Target, a transglutaminase-like superfamily protein from Chitinophaga (possibly a single domain of it): MKTTDLRMFTEAWIWLALARTMLLFLPFRKLAPILGKKTFPAQGEAEGLHYSKDRLRCIGTAIRRAGKRSPWRTECFEQALAGKLMLKARRMNSTVFFGVSKNMQKGNFNAHAWLQCGNHVVTGNKHLEQFTVIACFKS

Starting design, an 87-residue minibinder: MDLEQILEQLIVIRDYVKAKAKKTNSTRAKVLAKMLDEVVEILKKFIKRKEKGEDDGDYEKYEKKVIEYADSVIYLFLEYYFKIYPV

Modelled complex:
């Protein structure tokens, strides 16, 4: 493991701990300003297209790896919040999405949160086509 | 703010919560579903009044209150299904 990978993993681990603490102690009304301005999904991402995709991928990978080794809950919202905080620390714009399952007729009641920067899904990139976006927060 | 988009999002959330309430028989989900029904109907009525051009004097104040209520219900849903009951 390269020194930069270990540093990124350790940072992600710490941000996940902070994210979990915030989710335990803050009502969503206090979390919302941290996530950004509530908005609607935009077609095409003008913001963030100039950011390095490799840098974004490294951040997302670090969060996923650190989440697997964390002794506390690191579900989709914890990971999206940790990623949002890591990007805010780097002054990078991003959007957190909240979605619910499209096909409820089969009894599918999944809810999912993911983080996107430009065209790259940094955290929670799985089966996004199955979800209808019901809220997003951009900063 | 596009009120039609807010209404569409609330309807999606309401339908999800109603379906989950029926499957799980959860009291919390049933209460939230009732709140969602109420805010959807309030917003529908408000949009209809806006289209008719009624009540111009208090329109901005009333619109702000309706949007604030809709946001509070959306935040309660996010609290309930993403913070407290994650999938």
């Amino acid at each position: 493991m390269k020194t930069t990978d270990l540093r990124m993993f350790t940072e992600a681990w710490i941000w996940l701990a902070l994210a979990r603490t915030m989710l335990l102690f803050l009502p969503f009304r206090k979390l919302a300003p941290i996530l950004g301005k509530k908005t609607f999904p935009a077609q095409g991402e003008a913001e963030g297209l100039h950011y390095s995709k490799d840098r974004l991928r490294c951040i997302g990978t670090a969060i996923r790896r650190a989440g697997k080794r964390s002794p506390w809950r690191t579900e989709c919202f914890e990971q999206a919040l940790a990623g949002k905080l890591m990007l805010k620390a780097r002054r990078m714009n991003s959007t957190v999405f909240f979605g619910v399952s499209k096909n409820m007729q089969k009894g599918n009641f999944n809810a999912h949160a993911w983080l996107q920067c430009g065209n790259h899904v940094v955290t929670g990139n799985k089966h996004l086509e199955q979800f209808t976006v019901i809220a997003c927060f951009k900063s | 703010m596009d009120l039609e988009q807010i209404l569409e999002q609330l309807i999606v959330i309401r339908d999800y919560v109603k379906a989950k309430a029926k499957k799980t028989n959860s009291t919390r989900a049933k209460v939230l579903a009732k709140m969602l029904d109420e805010v959807v109907e309030i917003l529908k009525k408000f949009i209809k009044r806006k289209e008719k051009g009624e009540d111009d004097g208090d329109y901005e104040k009333y619109e702000k209150k309706v949007i604030e209520y809709a946001d509070s219900v959306i935040y309660l849903f996010l609290e309930y299904y993403f913070k407290i009951y994650p999938v």

The binder's first helix lies along the target's loop residue Phe40 and strand residues Val100, Phe109 and Ile134. Its third helix runs from the target's Lys38, past Phe28, to Leu23 and Arg73. All structures and binding outcomes here are computed, and none has been tested by experiment.

## Step 1: positions 20 and 77

With isoleucine in place of the binder's Lys20 and leucine in place of its Phe77, predicted binding weakens. Both sit in helices. Ile20 still rests on the target's Phe109, but Leu77 loses target Val100 and only grazes Ile134. The smaller side chain may underfill this hydrophobic patch, though neither change is tested alone.

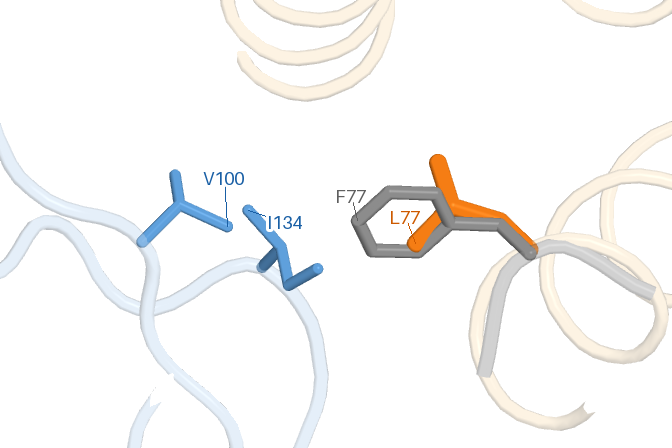
Leucine in place of Phe77 near Val100 and Ile134, with the old side chain gray, the new one orange and target residues blue. Dashes in these pictures mark polar contacts in a single prediction; only those that persist from model to model count as bonds in the text.

## Step 2: position 5

After methionine goes in place of Gln5 in the binder's first helix, predicted binding is on par with that of the running best, still the starting design. Either side chain lies against the target's Phe40, while binder Met1 loses its contact there. Extra hydrophobicity seems to add little.

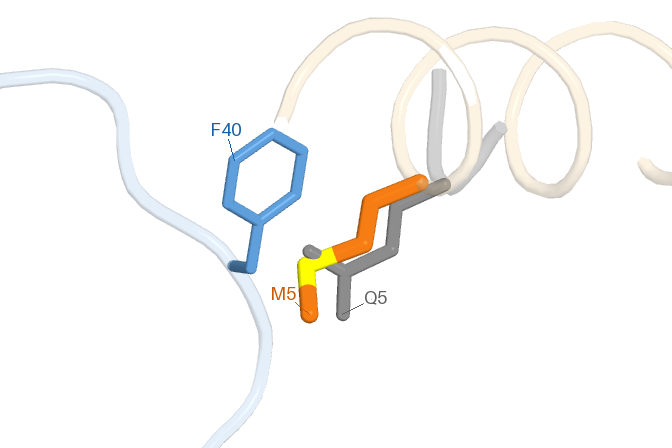
Methionine in place of Gln5, beside target Phe40.

## Step 3: positions 16 and 83

Consider threonine in place of the binder's Tyr16 and tryptophan in place of its Lys83, which together greatly worsen predicted binding. Tyr16, in the first helix, covers target Val100, Met104 and Phe109 and hydrogen-bonds to the Phe109 backbone; threonine keeps only the Phe109 packing. Lys83, in the third helix, bonds to the backbone of target Leu23 and Leu26, whereas tryptophan finds no lasting contact. Either loss could be responsible.

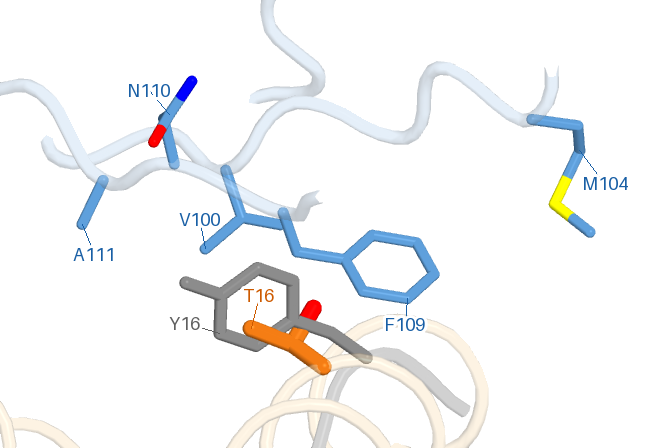
Threonine in place of Tyr16, with target Val100, Met104 and Phe109.

## Step 4: positions 71 and 79

Within the binder's third helix, glutamate in place of Asp71 together with tyrosine in place of Glu79 strongly disfavors binding in the model. Glu71 keeps the charge but loses the salt bridge to target Lys38. Tyr79 gives up both packing against target Phe28 and a hydrogen bond to its backbone. Two polar links go at once, so their costs cannot be separated.

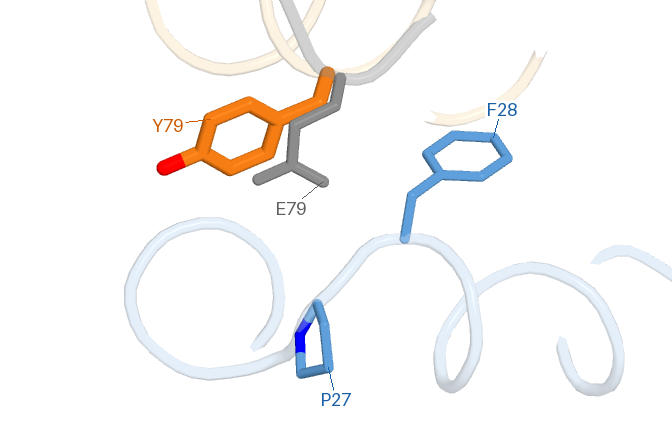
Tyrosine in place of Glu79, near target Pro27 and Phe28.

## Step 5: position 82

Given serine in place of Phe82, the binder is predicted to bind far less readily. From the third helix, the ring fills a pocket formed by the target's Phe77, Phe98, Ala111, His112 and Ala113. Serine reaches none of them and merely brushes target Arg73. This single change points to the buried ring as a main anchor.

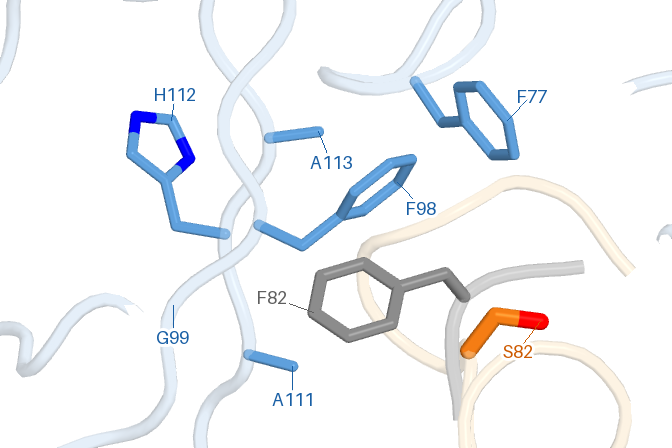
Serine in place of Phe82, among target Phe77, Phe98, Ala111, His112 and Ala113.

## Step 6: position 83

Once asparagine is introduced in place of the binder's Lys83, the modelled interaction stays about the same. Asparagine keeps the hydrogen bond to the target's Leu23 backbone, and the main-chain bond to Arg73 survives. The bond to target Leu26 and packing on Phe28, Leu31 and Phe77 all go, suggesting that lysine's length and charge are dispensable.

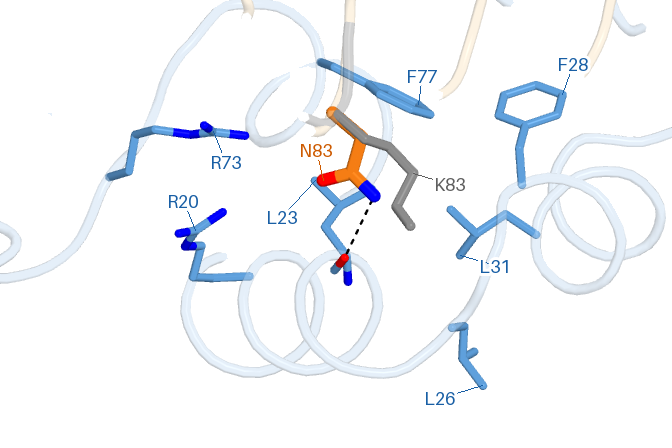
Asparagine in place of Lys83, with target Leu23, Leu26 and Arg73.

## Step 7: positions 16 and 83

With serine in place of the binder's Tyr16 and tyrosine in place of its Lys83, predicted binding weakens sharply. Ser16 touches only target Phe109, which binder Ala19 and Lys23 no longer reach. Tyr83 packs widely, against target Leu23, Leu26, Pro27, Phe28 and Leu31, and bonds to the backbone of Leu26 and Phe28, but no longer to that of Leu23. The pairing leaves the cause open.

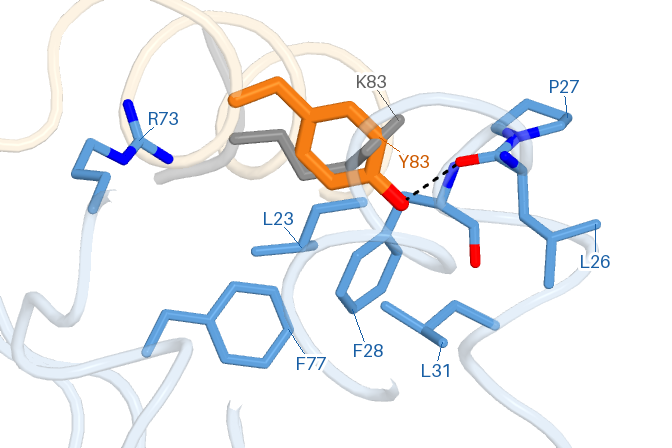
Tyrosine in place of Lys83, with target Leu23, Leu26, Pro27 and Phe28.

## Step 8: positions 16 and 83

After isoleucine goes in place of the binder's Tyr16, again with tyrosine in place of Lys83, predicted binding is worse than that of the running best. Ile16 reaches target Val100 as well as Phe109, which may be why the drop is smaller than in step 7. Tyr83 again bonds to the target's Leu26 and Phe28 backbone and misses the Leu23 bond.

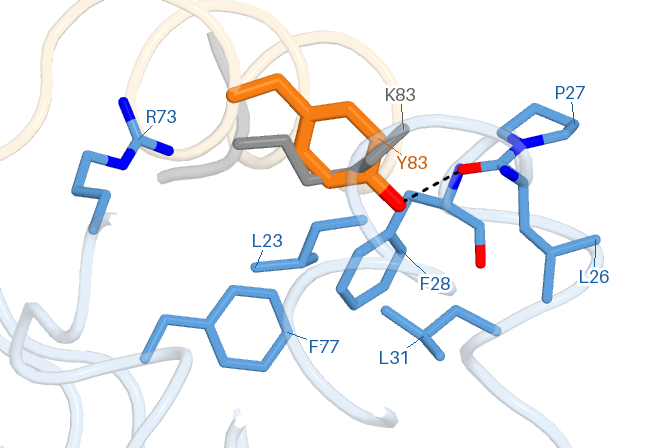
Tyrosine in place of Lys83, near target Leu23, Pro27 and Phe28.

## Step 9: position 79

Consider arginine in place of the binder's Glu79, which tends to worsen predicted binding. Like tyrosine in step 4, it holds no steady contact with the target. A carboxylate is well suited to accepting a hydrogen bond from the backbone of target Phe28, and arginine cannot play that part. Losing this bond probably contributes to both results.

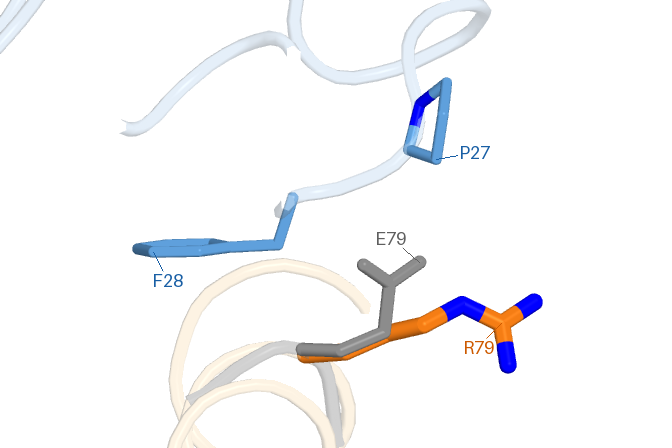
Arginine in place of Glu79, near target Pro27 and Phe28.

## Step 10: positions 6 and 75

Within the binder's first and third helices, leucine in place of Ile6 together with phenylalanine in place of Tyr75 favors binding in the model. Leu6 still meets target Phe40, and Phe75 keeps target Phe28, Arg29, Ala32 and Phe137, so the contacts do not explain the gain. Shedding a hydroxyl may suit this largely nonpolar patch, but neither change can be credited alone. Both carry forward into the new running best.

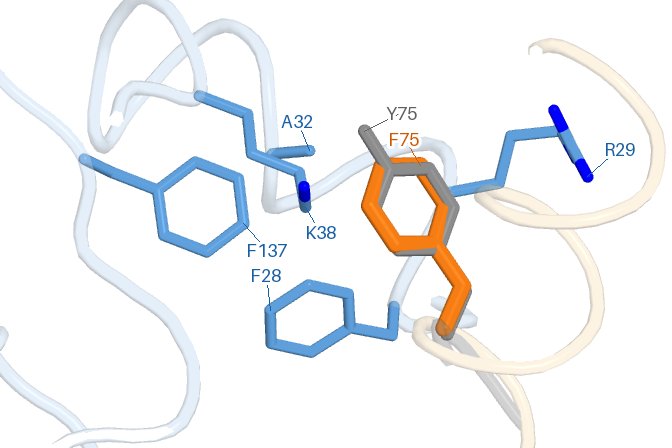
Phenylalanine in place of Tyr75, with target Phe28, Arg29, Ala32 and Phe137.

## Step 11: positions 16 and 77

Given phenylalanine in place of Tyr16 and tyrosine in place of Phe77, the binder is expected to bind far less readily. Phe16 keeps its packing but has no hydroxyl to bond with the target's Phe109 backbone. Tyr77 holds target Ile134 and loses Val100, as leucine did in step 1. Either the missing hydroxyl or the added one could be costly.

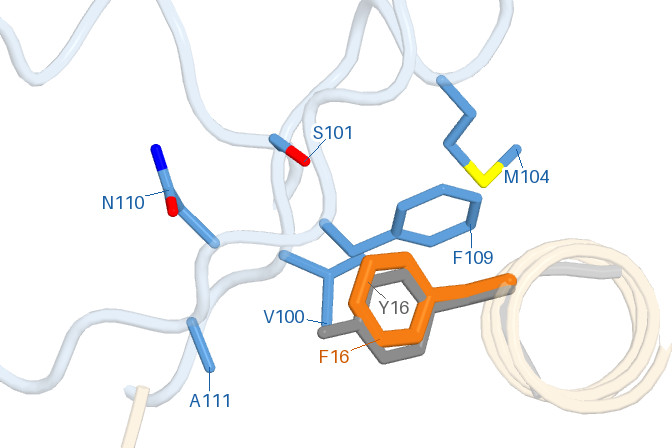
Phenylalanine in place of Tyr16, with target Val100, Met104 and Phe109.

## Step 12: position 23

Once arginine is introduced in place of Lys23 in the binder's first helix, the predicted interaction is essentially unaltered. Arginine keeps the charge and the contact with target Phe109, and adds a hydrogen bond to the Gly107 backbone. That bond may do little more than replace one to water.

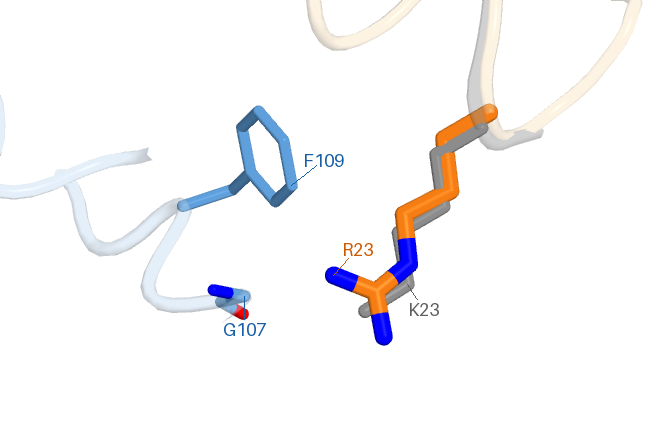
Arginine in place of Lys23, beside target Gly107 and Phe109.

## Step 13: position 2

With asparagine in place of the binder's Asp2, predicted binding holds steady. This loop residue only skims the target's Phe40 before and after, so its charge seems to matter little.

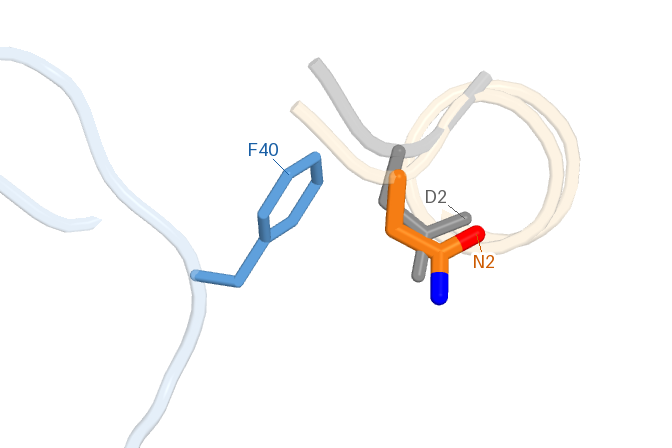
Asparagine in place of Asp2, near target Phe40.

## Step 14: positions 5 and 23

After methionine goes in place of the binder's Gln5 and arginine in place of its Lys23, modelled binding is on par with that of the running best. They keep the contacts with target Phe40 and Phe109, respectively, and are as neutral together as apart. The bond to target Gly107 does not reappear, suggesting it is marginal.

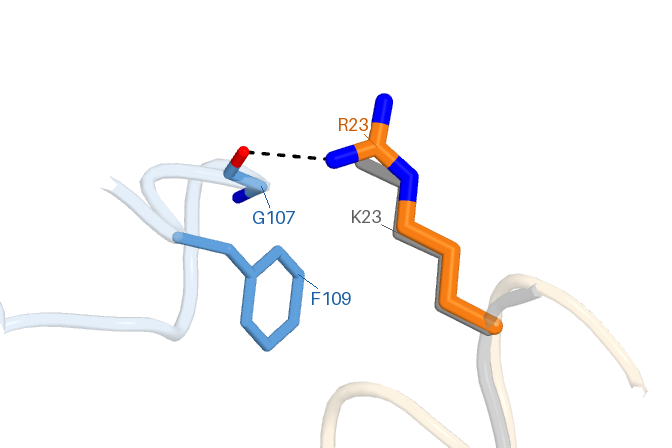
Arginine in place of Lys23, with target Gly107 and Phe109.

## Step 15: position 16

Consider serine in place of the binder's Tyr16, which by itself improves predicted binding and is carried forward. Serine loses target Val100, Met104 and the backbone hydrogen bond, keeping only Phe109. Binder Phe77 and Tyr81 now reach Phe109, while Ala19 and Lys23 leave it. Removing the large ring may let the target's Phe109 settle against the third helix.

The same serine appears in step 7, so that drop may stem from Tyr83 or the combination, although positions 6 and 75 also differ. Likewise, if Tyr16's hydrogen bond is expendable, Tyr77 becomes the likelier cause in step 11.

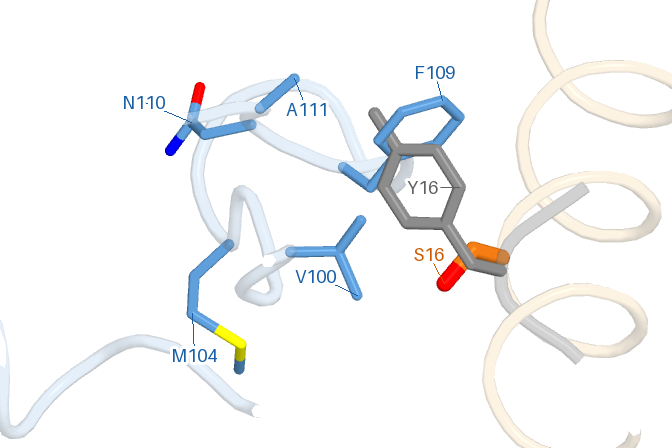
Serine in place of Tyr16, with target Val100, Met104 and Phe109.

## Step 16: position 2

In the binder's opening loop, asparagine in place of Asp2 has a neutral influence on predicted binding. Aspartate now rests against the target's Phe40 and the similarly sized asparagine does likewise, so the running best stands.

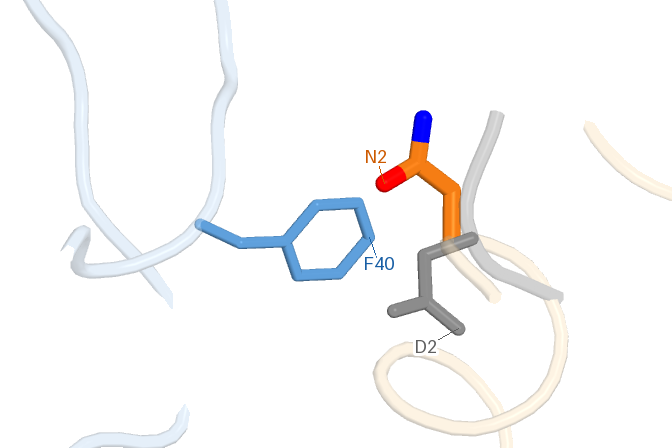
Asparagine in place of Asp2, against target Phe40.

## The resulting design

The best design overall has leucine in place of Ile6, serine in place of Tyr16 and phenylalanine in place of Tyr75. It is predicted to bind far better than the starting design, and its modelled interface is a confident one.

Final sequence: MDLEQLLEQLIVIRDSVKAKAKKTNSTRAKVLAKMLDEVVEILKKFIKRKEKGEDDGDYEKYEKKVIEYADSVIFLFLEYYFKIYPV

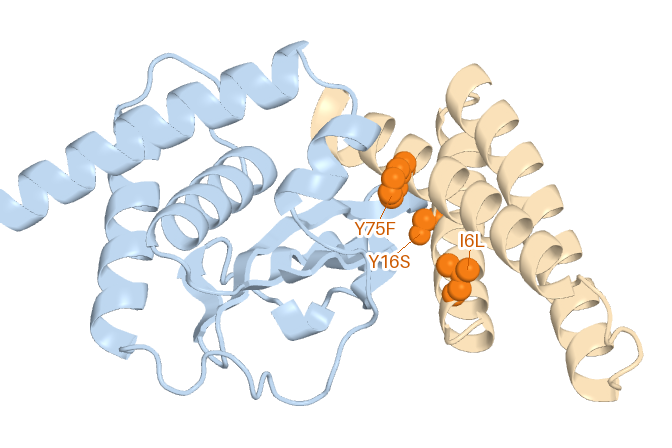
The whole final complex, with the target pale blue, the binder pale orange and side chains that differ from the start as orange spheres.

## What this target wants

The predictions favor a hydrophobic face on the binder's third helix. Phe82, in the pocket beside target Phe98, has the clearest support. Phenylalanine also appears to suit position 75, against target Phe28 and Phe137, and position 77, against Val100 and Ile134, although both were varied only in pairs. Binder Leu78 packs in the same region but is untested.

Around that face, the predictions favor binder Glu79 bonding to the target's Phe28 backbone, and lysine or asparagine at 83 bonding to the Leu23 backbone. Binder Asp71, paired with target Lys38, is reasonable to keep on weaker evidence. In the first helix, serine is preferred to tyrosine at 16, at least alongside Leu6 and Phe75, while positions 2, 5 and 23 tolerate the changes tried.

The predictions argue against a small polar residue at 82 or arginine at 79. Less certainly, they disfavor tyrosine at 79, bulky aromatics at 83, and leucine or tyrosine at 77.